# Recognizing a mixed surface on a site-specific integrase

This site on a site-specific integrase from Ralstonia solanacearum sets nonpolar and aromatic side chains beside acidic residues and exposed loop backbone. A binder has to cover the oily surface while accommodating polar groups that would otherwise face water.

Target sequence: MNKFLDGEIVLCTHDDGESELKAGQPSFFIETGNDATVFEEPTLFLDQEFASAGATPSRHTWAAAGQALKTWFQYLQAIEKDWSAATAQDRIDYRDAYLNAISPRTGQAYEASTVAARMSVIRAFYVYARASDWYHGDVGLTRSAEVLHS

Starting minibinder, 81 residues: MSEVLKEQLEKMIKEIDELIEEQSKRSNKSPLDQLKRLKEEAERFYRNWNSKGSLDELFELMREYRLAKREIEELEEEEEQ

Modelled complex:
């Protein structure tokens, strides 16, 4: 059983005093049947890249980054790919999927700036994951122009 | 909407059909109602693909299918003992 592919990606935010995490700090879980386990890689990324940078990011910044990663993982589940197997084409296809979709909150298309911000968070997560030796692929950390001319 | 996601939805619909056929042959038919509902919802989404739609709703539908498939696998494992 692959917990990522078979599970539900759950994004939680914490209130003051519920855990060692700061109020509004996101964490990810994977729920399978009656089990829930911490999805450590994105949880650590959000903690270390945002909270440990010497200033606590706003709840809006954390919420936006969490939502970006949640939608990304849901996309990967939909195409039956583990998050550690993601490729640059997958990230491009994710971008195109959201640019052509309707937001259920607004009933309108997603703004290009919203999708671009999400793409940036996904890239940052994989930079962190590669530096942490959790990920060995490339979701577009190299410029696409270099790929086209090689 | 994404051509990649459309292909995944088409694949999902075919898988649901196969599961309905397989589960129709088993004594425990409890999964059939959910599978038939999921098929109807997936086919509706597929028929309306050219309209822009909500990816949140599509991902929720696909998640419900993955859960249903897992529950069927657990039932089959219990029966094989």
């Amino acid at each position: 059983m692959n917990k990522f592919l078979d599970g539900e990606i759950v994004l939680c935010t914490h209130d003051d005093g519920e855990s060692e995490l700061k109020a509004g700090q996101p964490s990810f879980f994977i729920e399978t049947g009656n089990d829930a386990t911490v999805f450590e890689e994105p949880t650590l990324f959000l903690d270390q890249e945002f909270a440990s940078a010497g200033a606590t990011p706003s709840r809006h910044t954390w919420a936006a980054a969490g939502q970006a990663l949640k939608t990304w993982f849901q996309y990967l589940q939909a195409i039956e790919k583990d998050w550690s197997a993601a490729t640059a084409q997958d990230r491009i296809d994710y971008r195109d999927a959201y640019l052509n979709a309707i937001s259920p909150r607004t009933g309108q298309a997603y703004e290009a700036s919203t999708v671009a911000a999400r793409m940036s968070v996904i890239r940052a997560f994989y930079v962190y994951a590669r530096a942490s030796d959790w990920y060995h692929g490339d979701v577009g950390l190299t410029r696409s122009a270099e790929v086209l001319h090689s | 909407m994404s051509e990649v996601l459309k292909e995944q939805l088409e694949k999902m619909i075919k898988e649901i059909d196969e599961l309905i056929e397989e589960q129709s042959k088993r004594s425990n038919k409890s999964p059939l109602d959910q599978l038939k509902r999921l098929k109807e919802e997936a086919e509706r989404f597929y028929r309306n693909w050219n309209s822009k739609g909500s990816l949140d709703e599509l991902f929720e539908l696909m998640r419900e299918y993955r859960l249903a498939k897992r529950e069927i696998e657990e039932l089959e494992e219990e029966e094989e003992q």

All structures and outcomes here come from computation, and none from experiment. Each design makes one replacement in the baseline, the best binder so far, and only improvements are carried forward.

## Helix 3 and the target's N-terminal region

Put simply, R63M makes this binder stick to the target more tightly in the prediction, and it enters the baseline. Arg63, on helix 3, forms a salt bridge with target Glu8, whereas methionine lies against Gly7 and Glu8. Binder Asp56 gains a hydrogen bond to target Tyr98, and binder Arg70 meets target Asp6. Binder Ser2 leaves target Ala97, and binder Glu15 no longer sits near the like charge of target Glu80. These adjustments may together outweigh the lost salt bridge.

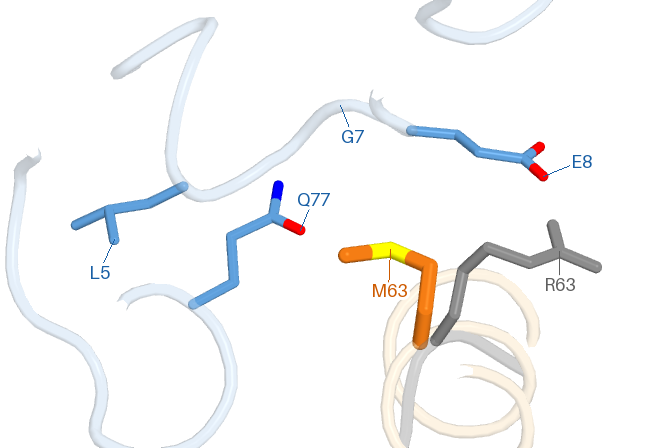
R63M near target Gly7 and Glu8, with the old side chain gray, the new one orange and target residues blue. In every panel, a dashed line is a polar contact in that particular model; the text counts only contacts that most of the models share.

## The binder's N-terminal end and the loop before helix 3

M1K is expected to leave binding as is. Met1 grazes target Asp96 and Ala97, and lysine grazes Asn100, so neither seems to contribute much.

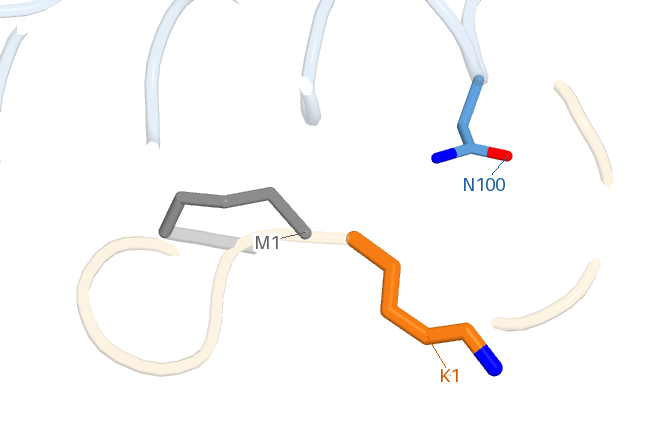
M1K near target Asn100, with the old binder laid onto the new pose.

Of the two, the baseline and the K52V variant, the better predicted binder is the baseline. Loop residue Lys52 rests against target Asn100 and Ile102, which valine hardly reaches. Lysine's long hydrocarbon stem probably supplies useful packing.

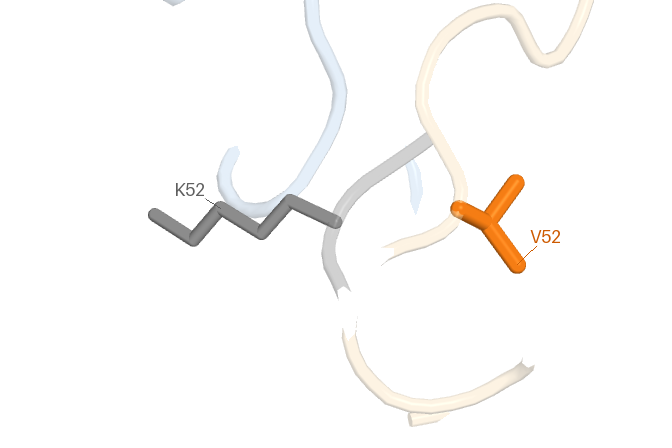
K52V, with the old binder laid onto the new pose.

Computed for Q8W: essentially unaltered binding. Gln8, on helix 1, contacts target Glu80, and tryptophan adds Ile79. Binder Ser2 regains target Ala97, but binder Val4 loses target Ile79 and binder Arg70 loses a hydrogen bond to the target's Asp6 backbone. Gains and losses may cancel.

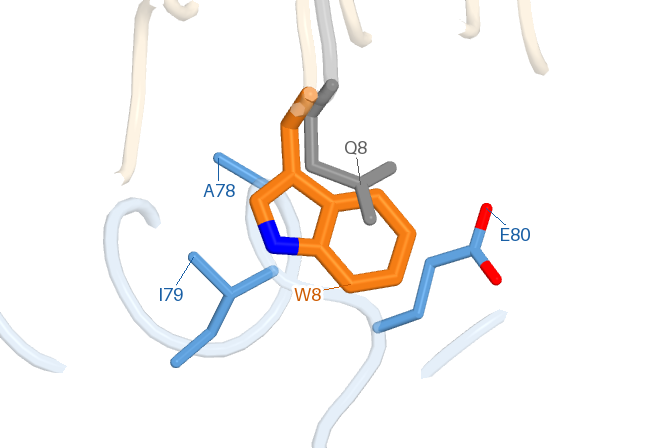
Q8W near target Ala78, Ile79 and Glu80.

## Around the target helix bearing Tyr75

R66L makes this binder stick less tightly in the model. From helix 3, Arg66 hydrogen-bonds to the backbone of target Leu5 and Gln77. Leucine touches target Asp6 and Gly7, but its side chain cannot donate hydrogen bonds, which likely explains the loss.

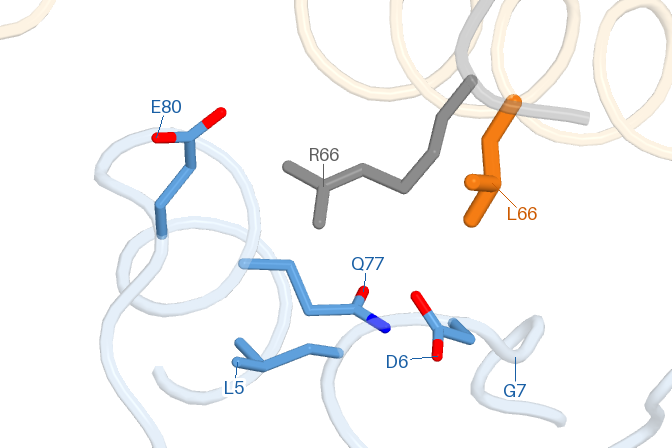
R66L near target Leu5, Asp6, Gly7 and Gln77.

L5Y is expected to weaken binding greatly. The binder's Leu5, on helix 1, sits against target Tyr75; with tyrosine, the binder cannot be placed reliably. The larger, more polar side chain may not fit, although the uncertain structure cannot show this.

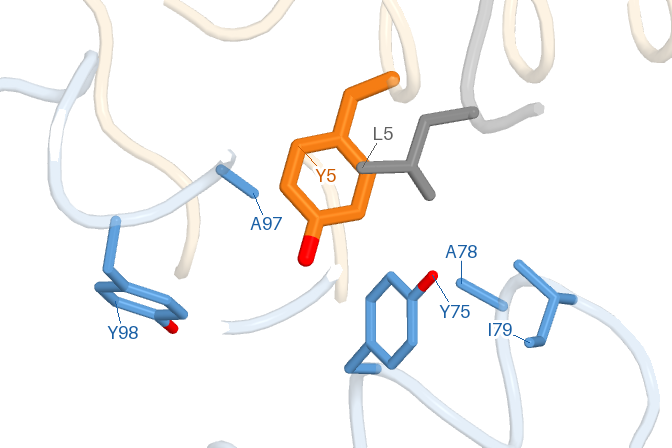
L5Y near target Tyr75, Ala78 and Ile79.

## Along the target segment from Ala97 to Ile102

Between the baseline and the G53F variant, the better predicted binder is the variant, which becomes the baseline and retains R63M. Both loop residues make the same backbone-to-backbone hydrogen bond with target Ile102, and binder Arg70 loses its packing against target Asp6. The contacts do not explain the gain; phenylalanine might restrict a loop that glycine leaves flexible.

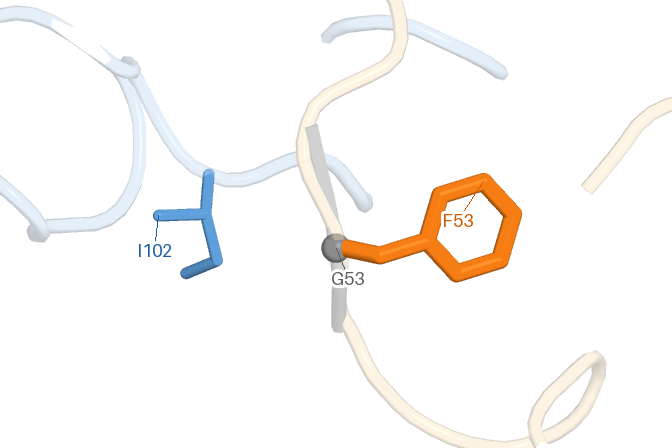
G53F near target Ile102.

Computed for L55F: much weaker binding. Leu55, on helix 3, nestles among target Ala97, Tyr98 and Ala101. Phenylalanine keeps only Ala97, suggesting that a broad, flat ring fits poorly here. Added packing between binder Arg66 and target Gln77 does not compensate.

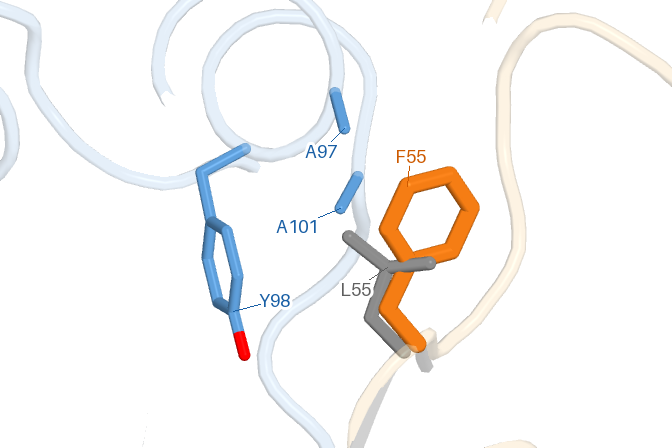
L55F near target Ala97, Tyr98 and Ala101.

## Polar groups around the site

Put simply, Q8R leaves this binder sticking about as before in the prediction. Arginine keeps glutamine's contact with target Glu80, adding a salt bridge to it and a hydrogen bond to the Ile79 backbone. The cost of shedding water and ordering a flexible side chain may offset these bonds.

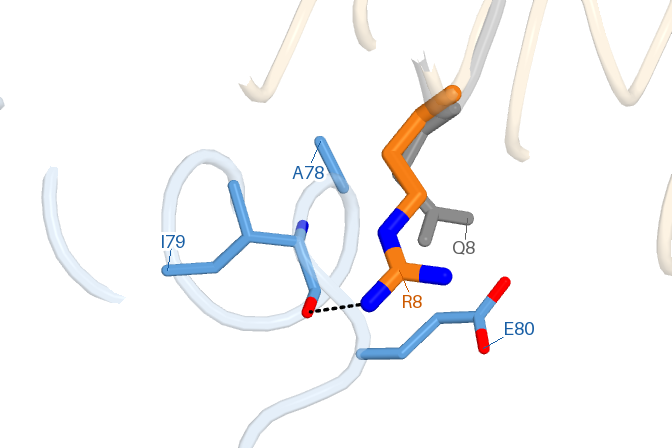
Q8R near target Ile79 and Glu80.

M63Q is expected to leave binding about the same. Glutamine keeps methionine's contact with target Glu8 but loses Gly7. The earlier gain at this position therefore seems to owe more to removing arginine than to adding a nonpolar side chain.

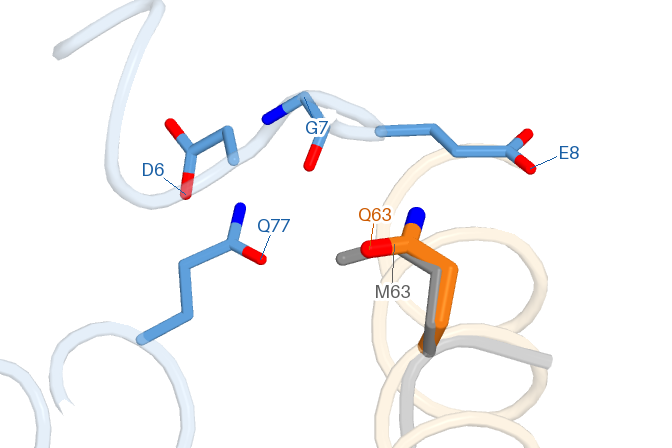
M63Q near target Gly7 and Glu8.

Of the baseline and the D56I variant, the prediction favors the baseline. Asp56, on helix 3, hydrogen-bonds to target Tyr98 and touches Pro104. Isoleucine contacts target Thr71 and Pro104 but forfeits the bond. Binder Leu5 also loses target Ala78, and binder Phe59 loses target Tyr98, so the aspartate may help seat the surrounding interface.

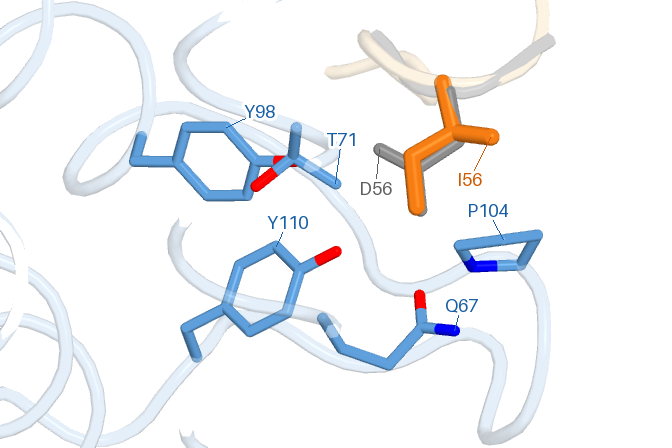
D56I near target Thr71, Tyr98 and Pro104.

Computed for R70H: about the same binding. Farther along helix 3, Arg70 only brushes target Asp6 and Gly33, and histidine brushes Asp6 alone. There is apparently little to lose.

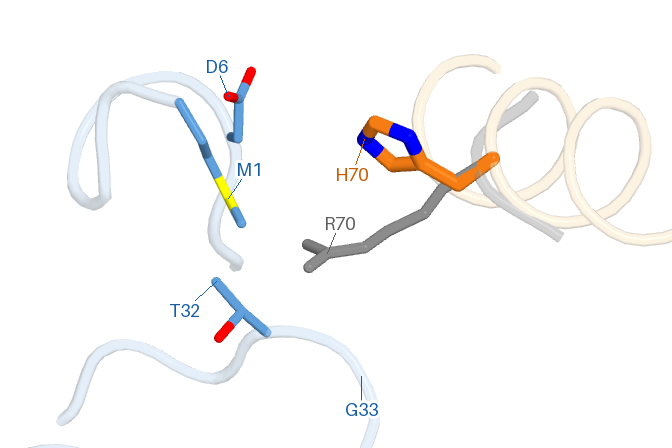
R70H near target Asp6 and Gly33.

## The surface around target Tyr75 and Tyr98

L5T is predicted to make this binder stick less tightly. In the current baseline, binder Leu5 lies against target Ala78 and Ile79. Threonine only skims Tyr75 and Ile79, and binder Ser2 loses a hydrogen bond to target Tyr75. Taken with L5Y, this suggests a preference for a medium-sized nonpolar side chain.

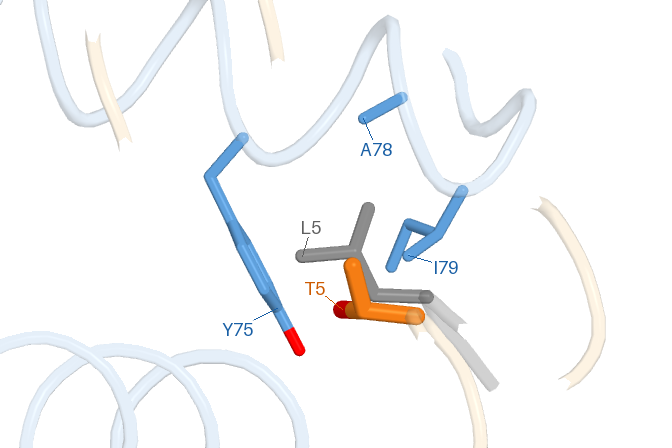
L5T near target Tyr75, Ala78 and Ile79.

F59G is expected to weaken binding sharply. From helix 3, Phe59 spans target Gln74, Tyr75, Ala78 and Tyr98, while glycine holds no consistent contact. Removing the ring probably leaves a gap, and glycine may also destabilize the helix.

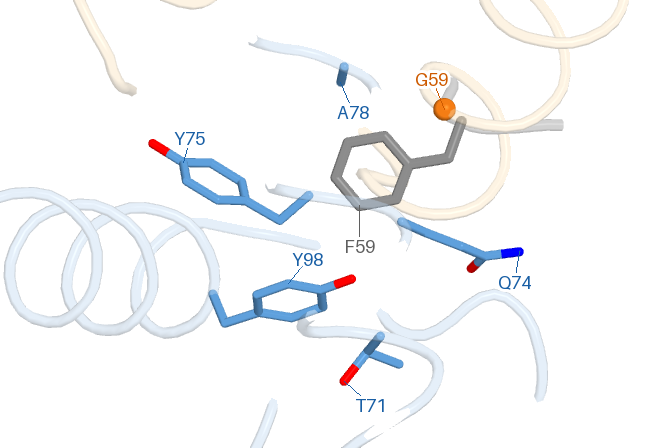
F59G near target Gln74, Tyr75, Ala78 and Tyr98.

Of the baseline and the L55G variant, the better predicted binder is the baseline, by far. Without leucine against target Ala97, Tyr98 and Ala101, the model finds no dependable arrangement of the complex. Since phenylalanine also fares badly, this position appears to need a particular size and shape.

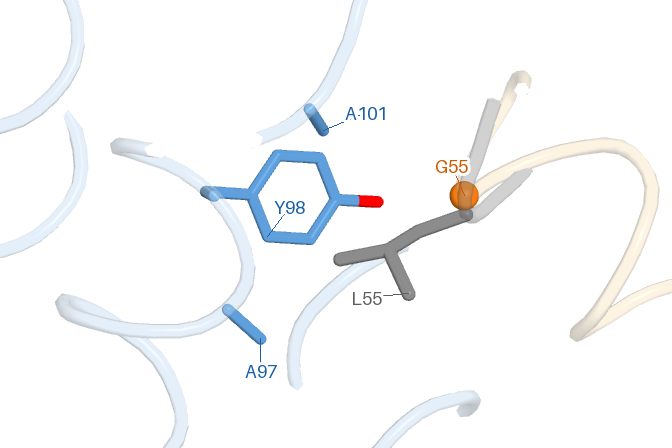
L55G near target Ala97, Tyr98 and Ala101.

## The length of helix 3 and its preceding loop

Computed for R70I: essentially unchanged binding. Isoleucine rests against target Asp6, which arginine scarcely reaches. A nonpolar contact with an acidic residue presumably offers little.

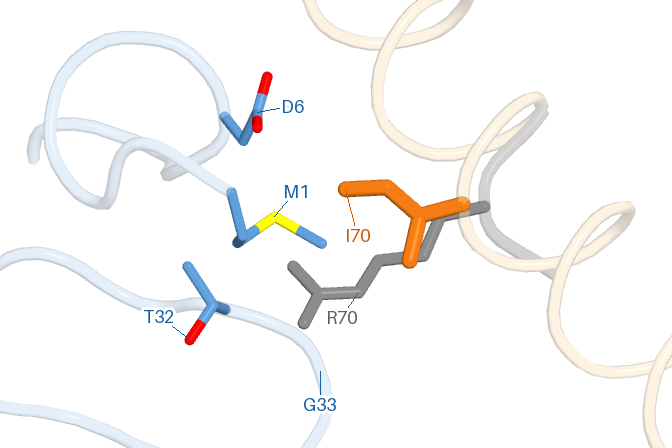
R70I near target Asp6 and Gly33.

Put simply, F59I loosens this binder's predicted hold. Isoleucine retains target Gln74 and Tyr75 but misses Ala78 and Tyr98. Binder Leu55 loses target Ala101, binder Met63 trades target Gly7 and Glu8 for Gln77, and binder Asp56 gains a hydrogen bond to target Tyr110. Nonpolar character alone seems insufficient without the ring's reach.

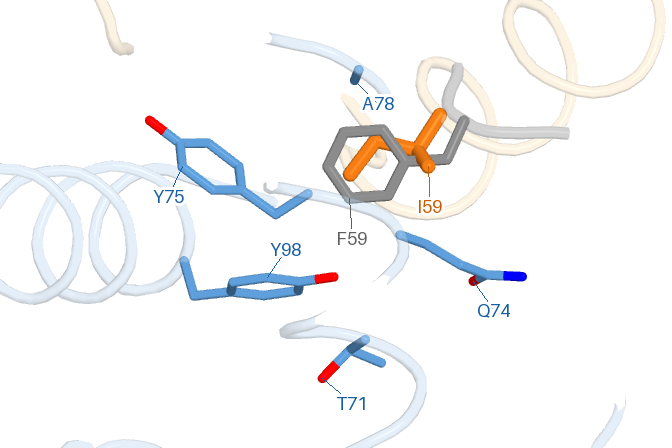
F59I near target Gln74, Tyr75, Ala78 and Tyr98.

L67R is expected to leave binding much as it is. Leu67, on helix 3, makes only glancing contact with target Glu8, while arginine forms a salt bridge to it. As with Q8R, competition from water may limit the value of the new ion pair.

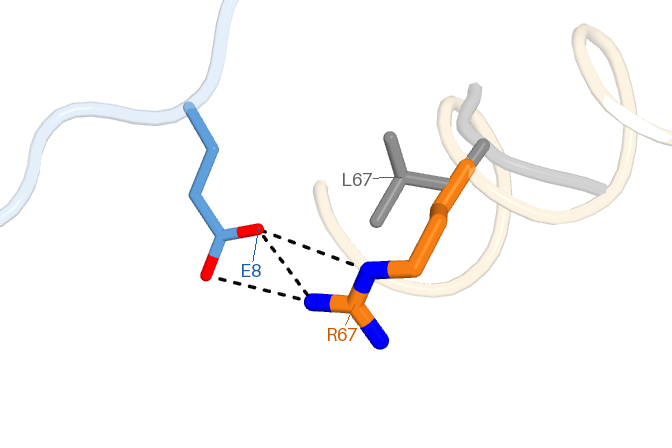
L67R near target Glu8.

Between the baseline and the K52R variant, neither is clearly the better predicted binder. Arginine preserves lysine's contacts with target Asn100 and Ile102 and adds a hydrogen bond to the Leu99 backbone. Given the loss with valine, the length or positive charge they share probably matters more than that bond.

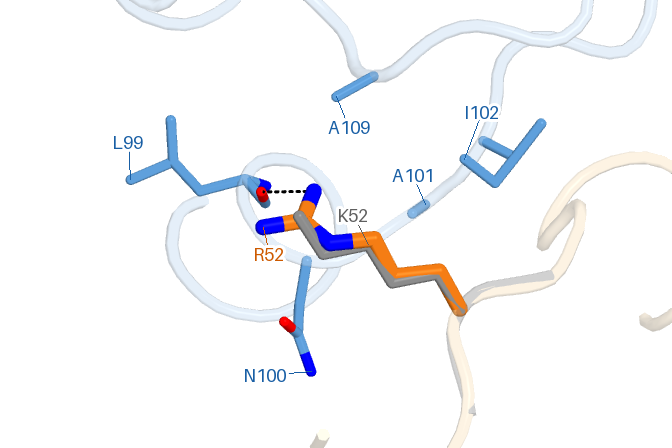
K52R near target Leu99, Asn100 and Ile102.

## The interface as a whole

The best design carries R63M and G53F. It is predicted to bind better than the starting minibinder, with a confidently modelled interface.

Final sequence: MSEVLKEQLEKMIKEIDELIEEQSKRSNKSPLDQLKRLKEEAERFYRNWNSKFSLDELFELMMEYRLAKREIEELEEEEEQ

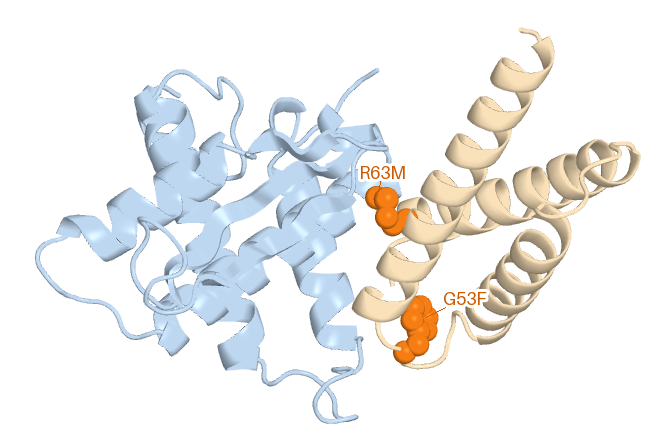
The final complex, with the target pale blue, the binder pale orange and the R63M and G53F side chains as orange spheres.

The predictions favor a closely fitted nonpolar center: binder Leu5 against target Ala78 and Ile79, binder Leu55 among target Ala97, Tyr98 and Ala101, and the ring of binder Phe59 reaching both target tyrosines, Tyr75 and Tyr98. Around it, they favor a hydrogen-bond acceptor at binder position 56 for target Tyr98, and arginine at 66 to donate to the target backbone. The binder's loop does best with a long, basic residue at 52 and phenylalanine rather than glycine at 53, while position 63 suits uncharged methionine or glutamine.

The replacements to avoid, by these predictions, shrink the central side chains, swap either central leucine for an aromatic residue, or put branched nonpolar residues at binder positions 52, 56 or 66. Those tried at 1, 8, 67 and 70 bring no clear computed benefit, even when they add a salt bridge.